# Antibody Fv designs against a DUF2093 domain-containing protein

The target was a DUF2093 domain-containing protein from Alphaproteobacteria.

Target sequence: MTSVPSPATLHYGDGEFAVLKPGPFVLCAVSGRPIPLEILRYWSVEHQEPYFSPAEALSRMVDQ

Starting Fv, numbered sequentially along each chain: VH: EVQLQQSGAELVRAGSSVKMSCKASGYTFTDFVMNWVKQRPGQGLEWIGYINPFDGTAKYNEKFKGKTTLTVDKSSSTAYMQLRSLTSEDSAVYFCARMVYDEFATFLDYWGQGTTLTVSS VL: DISMTQGTSSLSARLGDRVTISCRASQDIDGFLNWYQQKPDGTVSLLIYYASNLASGVPSRFSGSGSGTDYSLTISTLEQEDIATYFCQQRLDLPYTFGGGTKLEIK

This is the structural model for those sequences.
């Protein structure tokens, strides 16, 4: 059985996220880099989008 | 077998719009992000954007925002790209390509055959 | 934007030659670089992903190497079917960008 290489769909909350559709990763909204769910730590609840690192999260705040 | 069948060549007038298609077969359409790529004659490749066919969420190269709209039809396993306000700069071959994730990397493993767009004045 | 430079737009080599195609990024891309082949009929296929991983079905004469800003695609023994244009692409940061391509011809 091959692992499905599809992105997850998440709902981002304060301090946690809920899985709406299973998948091994999400795509960083700033860089487009894949973020494995096990290392996902940064996201915007307001924009419902994930970030690869604090640098991308800060970039989103400054540019948006 | 995985196939991406793109719609046929288009000859359109400047100022108009065109919508081209990319029909997927041989895999679960909603499981793979679809990318679109532009190639002008004698020039390299430009990434246009991608769309997640599961929920229709799209991300665009800023250069193509306002020019392009990416959509999908899940029931027919087809991705669409619309180009508006056509100019001669839009004359190109356009590819759809399936995105795969492996070991922290993404890449485009299967490409459609390309759709040639010619914009006439 | 991260720009990708393929310093040679056209390269001529003989059958059996070892051929190396270079790609340089404007910043460190940490190995997030892929190589694609476009045949003369326009068909495009994946060769290498994440700098050095050979895609399924690609002959072992192809290899990828490099790190940081400098990457290479090598064909150990050039064959007729390798006549094509080769493109690198970075995927570290949006927009994903391609090099300008290197057209490989037999002399």
């Amino acid at each position: 059985m091959t692992s499905v290489p599809s992105p997850a769909t998440l709902h981002y909350g304060d301090g946690e996220f809920a899985v709406l559709k299973p998948g091994p990763f999400v795509l960083c909204a700033v860089s487009g880099r894949p973020i494995p769910l096990e290392i996902l730590r940064y996201w915007s609840v307001e924009h419902q989008e994930p970030y690869f690192s604090p640098a991308e999260a800060l970039s989103r705040m400054v540019d948006q | 077998e995985v196939q991406l069948q793109q719609s046929g060549a288009e000859l359109v007038r400047a100022g108009s719009s065109v919508k081209m298609s990319c029909k997927a077969s041989g895999y679960t359409f909603t499981d793979f992000v679809m990318n679109w790529v532009k190639q002008r004659p004698g020039q390299g490749l430009e990434w246009i954007g991608y769309i997640n066919p599961f929920d229709g969420t799209a991300k665009y190269n800023e250069k193509f925002k306002g020019k392009t709209t990416l959509t999908v039809d899940k029931s027919s396993s087809t991705a669409y790209m619309q180009l508006r306000s056509l100019t001669s700069e839009d004359s190109a071959v356009y590819f759809c390509a399936r995105m795969v994730y492996d070991e922290f990397a993404t890449f485009l493993d299967y490409w459609g055959q390309g759709t040639t767009l010619t914009v006439s004045s | 934007d991260i720009s990708m430079t393929q310093g040679t737009s056209s390269l001529s080599a003989r059958l059996g030659d070892r051929v190396t195609i270079s790609c340089r990024a404007s910043q460190d891309i940490d190995g997030f670089l892929n190589w694609y082949q476009q045949k003369p009929d326009g068909t495009v296929s994946l060769l290498i992903y994440y700098a050095s991983n050979l895609a399924s079905g690609v002959p072992s004469r192809f290899s990828g190497s490099g790190s940081g800003t400098d990457y290479s695609l090598t064909i150990s023994t050039l064959e007729q079917e390798d006549i094509a244009t080769y493109f690198c692409q970075q995927r570290l940061d949006l927009p994903y960008t391609f090099g300008g391509g290197t057209k490989l011809e037999i002399k």

All structures and outcomes below are model predictions, and none was tested experimentally.

## VH D55I and VL R91Y

The first design changed D to I at VH position 55 (CDR-H2) and R to Y at VL position 91 (CDR-L3), and came out behind the starting Fv in the prediction. The original residues had only grazed target T9 and R33, respectively. The variant could not be placed reliably on the target, which such marginal contacts did not explain. The starting Fv remained the current lead.

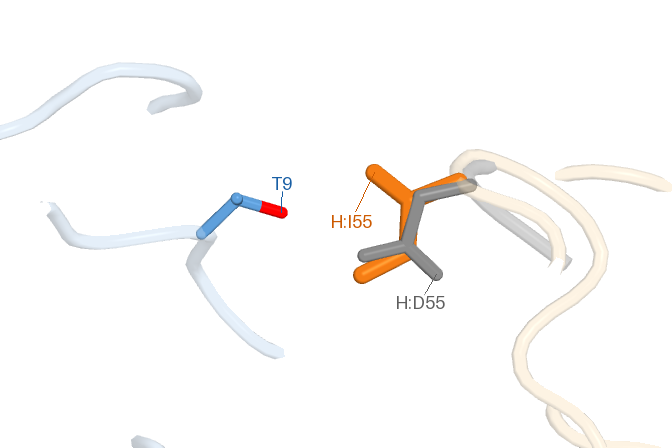
VH D55I near target T9, with the old side chain in gray, the new one in orange and target residues in blue. Throughout, dashed lines are the polar contacts of just the one model drawn; a bond that most other predictions lack is treated as absent in the text.

## VH Y101W, VL L92D and VL Y96F

Changing Y to W at VH position 101 (CDR-H3), L to D at VL position 92 and Y to F at VL position 96 (both CDR-L3) left predicted affinity essentially unchanged. VH W101 lay against target P5, P24, F25 and P34, as tyrosine had, and VL D92 turned a packing contact with target R33 into a salt bridge. Lacking a hydroxyl, VL F96 still touched target G32 but lost the hydrogen bond to its backbone, while VH F104 lost target P36. Gains and losses may have cancelled, and the edits were not kept.

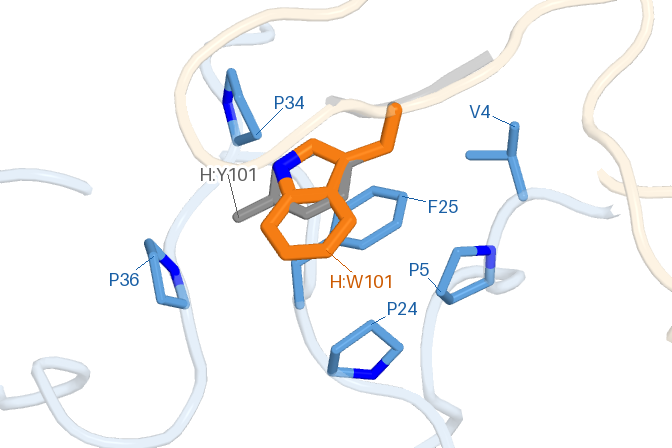
VH Y101W with target P5, P24, F25, P34 and P36.

## VH D31S and N52H

A design with D to S at VH position 31 (CDR-H1) and N to H at VH position 52 (CDR-H2) underperformed in silico. VH D31 had rested against target S6, and VH N52 had brushed target P7. No dependable binding mode emerged, so neither edit could be singled out, and both were dropped.

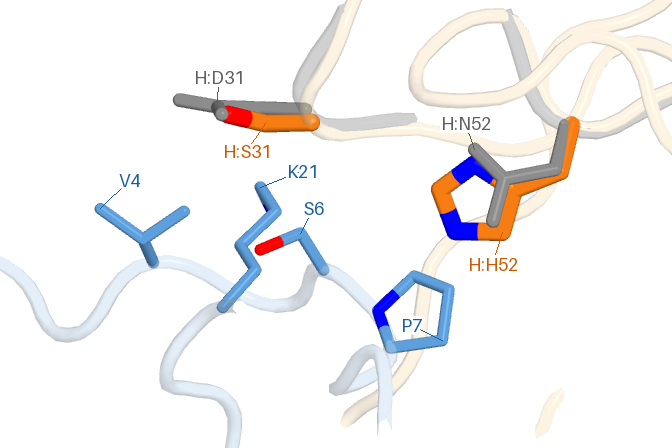
VH D31S and N52H, overlaid on the earlier pose, with target S6, P7 and K21.

## VH Y50F and F54Y

In CDR-H2, Y to F at VH position 50 and F to Y at VH position 54 were together expected to hurt binding. VH Y50 had contacted target L27, and VH F54 had covered target T9 and K21. Although the edits merely removed one hydroxyl and added another, the modelled complex became uncertain. The current lead stood.

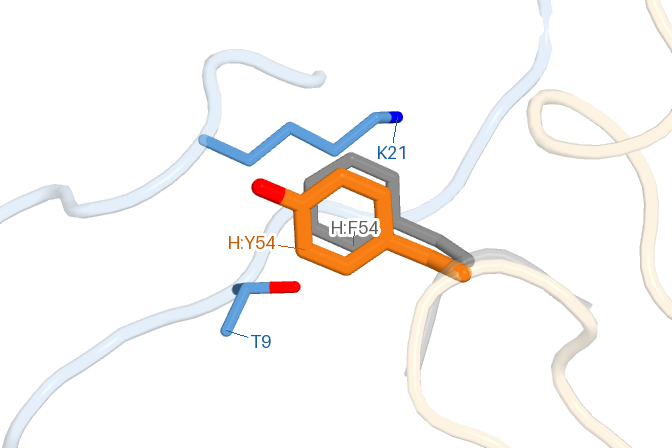
VH F54Y, overlaid on the earlier pose, with target T9 and K21.

## VH Y50S and V100P

Predicted affinity decreased with Y to S at VH position 50 and V to P at VH position 100 (CDR-H3). Serine removed the ring that had met target L27, while proline constrained the backbone where valine had lightly touched target P5. Either could have accounted for the unresolved pose, and neither was retained.

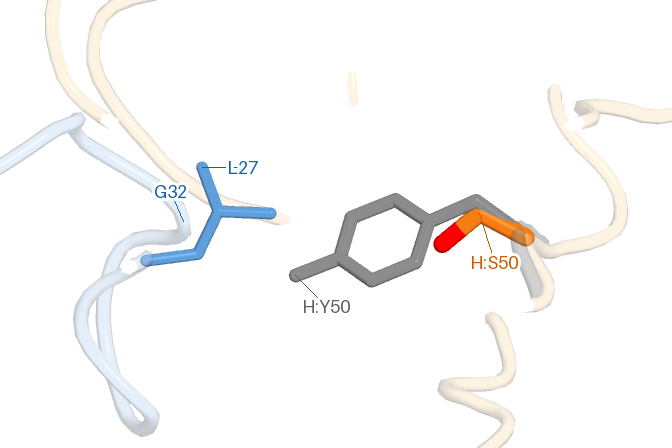
VH Y50S, overlaid on the earlier pose, with target L27 and G32.

## VH V100T and D102E

Two CDR-H3 edits, V to T at VH position 100 and D to E at VH position 102, came out ahead in the prediction. VH T100 gave up valine's slight contact with target P5, and neither acid at VH position 102 engaged the target consistently. Contacts of VH D31 with target S6 and of VL F32 with target R33 also disappeared. The contacts thus did not explain the gain, but this design became the current lead.

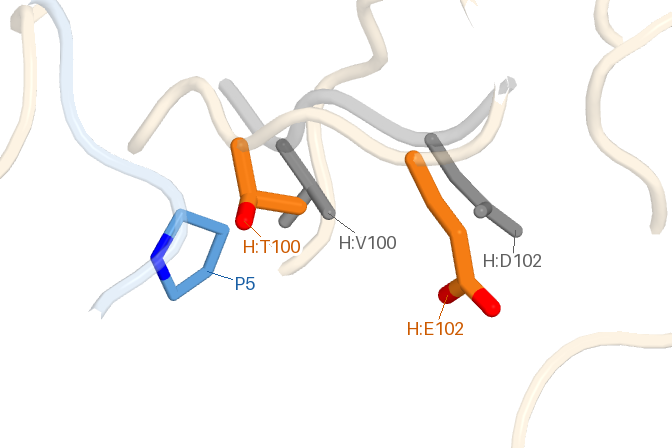
VH V100T and D102E near target P5.

## VL F32H, D93E and L94I

The next design combined F to H at VL position 32 (CDR-L1) with D to E at VL position 93 and L to I at VL position 94 (CDR-L3), and outperformed the current lead in silico. None of these positions had held a stable contact in that lead. In a shifted pose, VL E93 and I94 both met target S31, I94 also through a backbone-to-backbone hydrogen bond, while VL H32 remained unengaged.

Elsewhere, VL D30 formed a salt bridge with target R33, VH F32 reached target P5 and VH M99 reached target F25. The gain plausibly reflected a better seating of the whole Fv, and all three edits were carried forward.

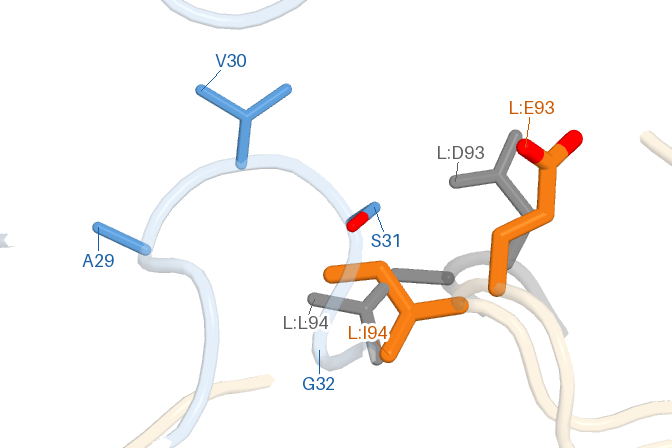
VL L94I and D93E with target A29, V30, S31 and G32.

## VH D31G and T100G

With D to G at VH position 31 and T to G at VH position 100, predicted affinity decreased sharply. In the current lead, VH D31 formed a salt bridge with target K21, whereas glycine offered only a backbone hydrogen bond to target S6. VH G100 lost threonine's faint contact with target P5. The missing charge pair and looser loops were both possible causes, and the design was set aside.

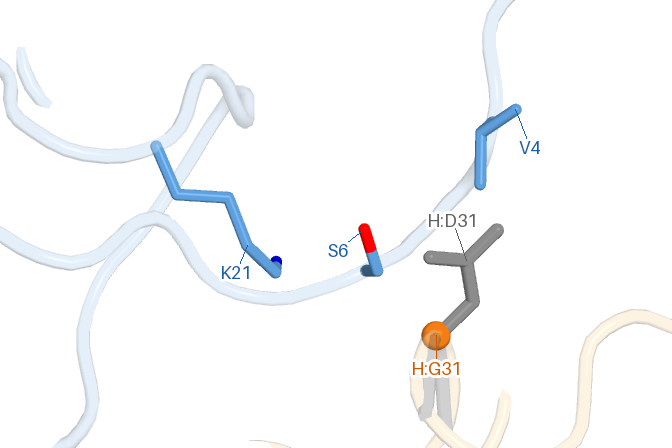
VH D31G with target V4, S6 and K21.

## VH Y101V and E102Y

Replacing Y with V at VH position 101 and E with Y at VH position 102 put the design far behind in the prediction. VH Y101 had lain across target P24, F25 and P34, whereas VH E102 had no lasting partner. The variant had no well-defined pose. Since tryptophan had preserved those contacts earlier, valine was perhaps too small for this ring-rich patch, although the second edit may have contributed. Neither was kept.

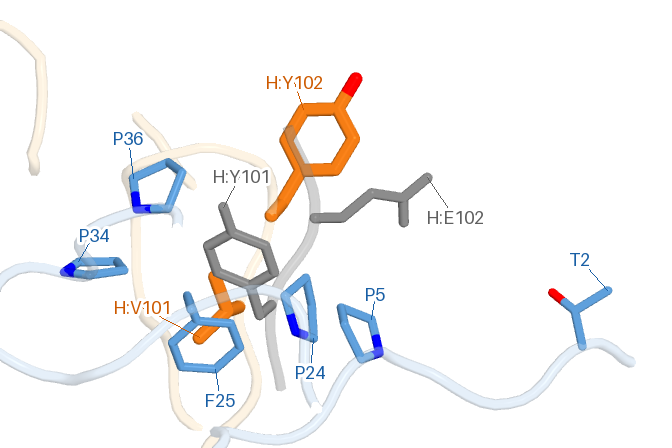
VH Y101V and E102Y with target P5, P24, F25 and P34.

## VL E93D and I94P

E to D at VL position 93 and I to P at VL position 94 were expected to hurt binding severely. Both original residues had contacted target S31. Proline has no backbone NH to donate, and the hydrogen bond to S31 vanished as VL P94 disengaged. The Fv shifted, bringing VL D93 against target P22, separating VH Y101 from target P34 and pulling VL D30 and L92 off target R33. The current lead was unchanged.

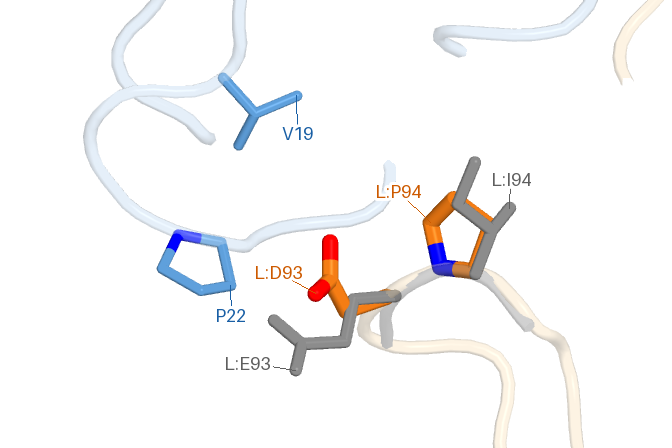
VL I94P and E93D with target V19 and P22, the old binder overlaid on the new pose.

## VH Y50P and F104I

A design carrying Y to P at VH position 50 and F to I at VH position 104 (CDR-H3) underperformed by a wide margin in silico and was discarded. The original rings had contacted target L27 and P36, respectively, and the variant's placement was unreliable. Every design replacing VH Y50 had now lost ground, suggesting a need for tyrosine, though it was never edited alone.

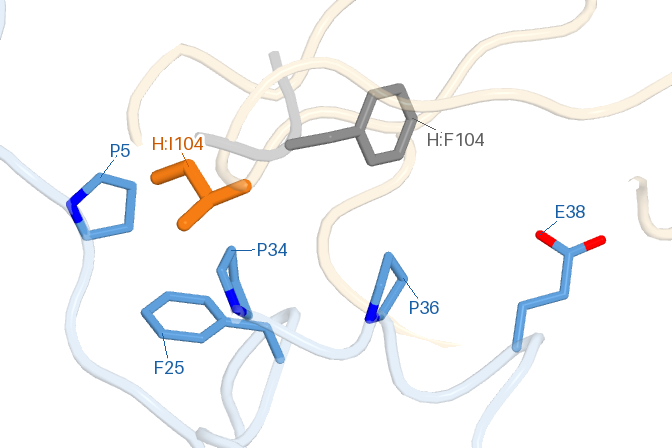
VH F104I with target F25, P34 and P36.

## VH F54E and F104V

Predicted affinity increased with F to E at VH position 54 and F to V at VH position 104. VH E54 gave up target T9 but stayed against target K21 and added a salt bridge to it. VH V104 only skimmed target P34 and P36, so the ring that had met P36 appeared dispensable here. Charge pairing with K21 was the likelier source of the gain, and this design became the current lead.

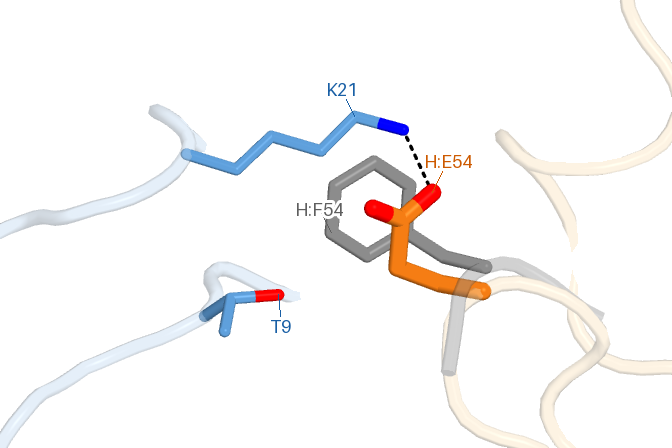
VH F54E with target T9 and K21.

## VH V33L and T100I

The combination of V to L at VH position 33 (CDR-H1) and T to I at VH position 100 came out far behind in the prediction. VH L33 kept valine's contact with target P7, VH I100 sat more fully against target P5, and VL E93 gained a salt bridge with target R33. However, VH T106 lost target F25 and P34. The bulkier side chains may have displaced CDR-H3, and they were not adopted.

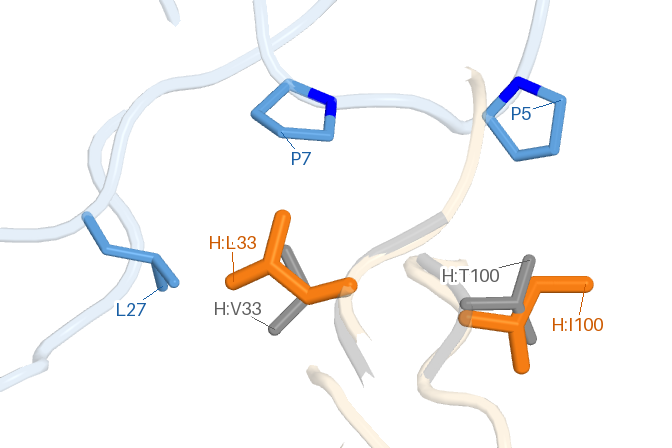
VH V33L and T100I with target P5, P7 and L27.

## VL R91Q and I94F

In CDR-L3, R to Q at VL position 91 and I to F at VL position 94 were expected to help binding. VL Q91 lost arginine's marginal contact with target P34. VL F94 kept the backbone hydrogen bond to target S31 and extended its packing to target V30 and G32, while VH K59 settled against target A29. The broader coverage of this loop probably outweighed the lost packing of VH M99 against target F25 and VL Y96 against target G32. Both edits joined the current lead.

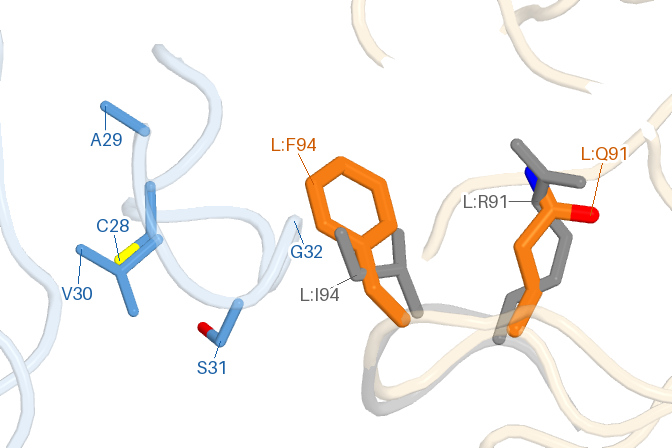
VL I94F and R91Q with target V30, S31 and G32.

## VH E54K and VL F94V

Changing E to K at VH position 54 and F to V at VL position 94 greatly decreased predicted affinity. VH K54 gained a hydrogen bond to the target P7 backbone but set a like charge against target K21. That lysine lost its salt bridges to VH positions 31 and 54 and its hydrogen bond to the VH T30 backbone.

VL V94 kept the contacts with target S31 but no longer reached V30 or G32. VH K59 traded packing against target A29 for a hydrogen bond to the target V30 backbone. Both charge repulsion and reduced coverage may have mattered, and the edits were rejected.

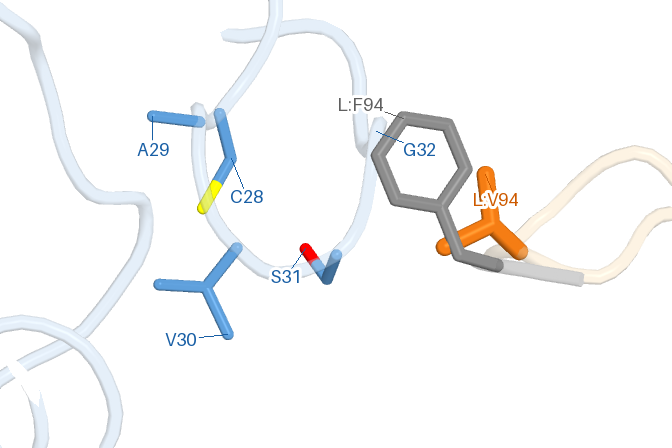
VL F94V with target V30, S31 and G32.

## Final design

The best design carried VH F54E, V100T, D102E and F104V with VL F32H, R91Q, D93E and L94F. It far outperformed the starting Fv in silico, and its interface was modelled with confidence.

Final sequence: VH: EVQLQQSGAELVRAGSSVKMSCKASGYTFTDFVMNWVKQRPGQGLEWIGYINPEDGTAKYNEKFKGKTTLTVDKSSSTAYMQLRSLTSEDSAVYFCARMTYEEVATFLDYWGQGTTLTVSS VL: DISMTQGTSSLSARLGDRVTISCRASQDIDGHLNWYQQKPDGTVSLLIYYASNLASGVPSRFSGSGSGTDYSLTISTLEQEDIATYFCQQQLEFPYTFGGGTKLEIK

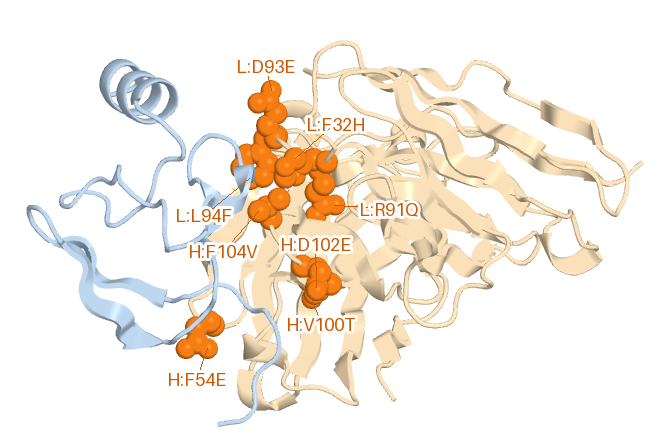
The final complex, with the target in pale blue, the binder in pale orange and side chains that differ from the start as orange spheres.

## What the predictions favored

Because edits were always tested in groups, these preferences were inferred. The predictions favored acids at VH positions 31 and 54 around target K21, and a large aromatic at VH position 101 over target P5, P24, F25 and P34, supported by VH T106. They also favored keeping VH Y50 against target L27.

Along target residues 29 to 33, they favored an aromatic at VL position 94 with its backbone free to hydrogen-bond to S31. VH K59 and VL Y96 bonded to the target backbone at A29 and G32, while VL L92 and E93 met target R33 through packing and a salt bridge.

Designs fared worse in the predictions with a positive charge facing target K21, proline or valine at VL position 94, a small residue at VH position 101, or any replacement tried for VH D31 or Y50. At VH position 100, threonine was favored, whereas glycine, proline and isoleucine appeared only in designs that fell behind.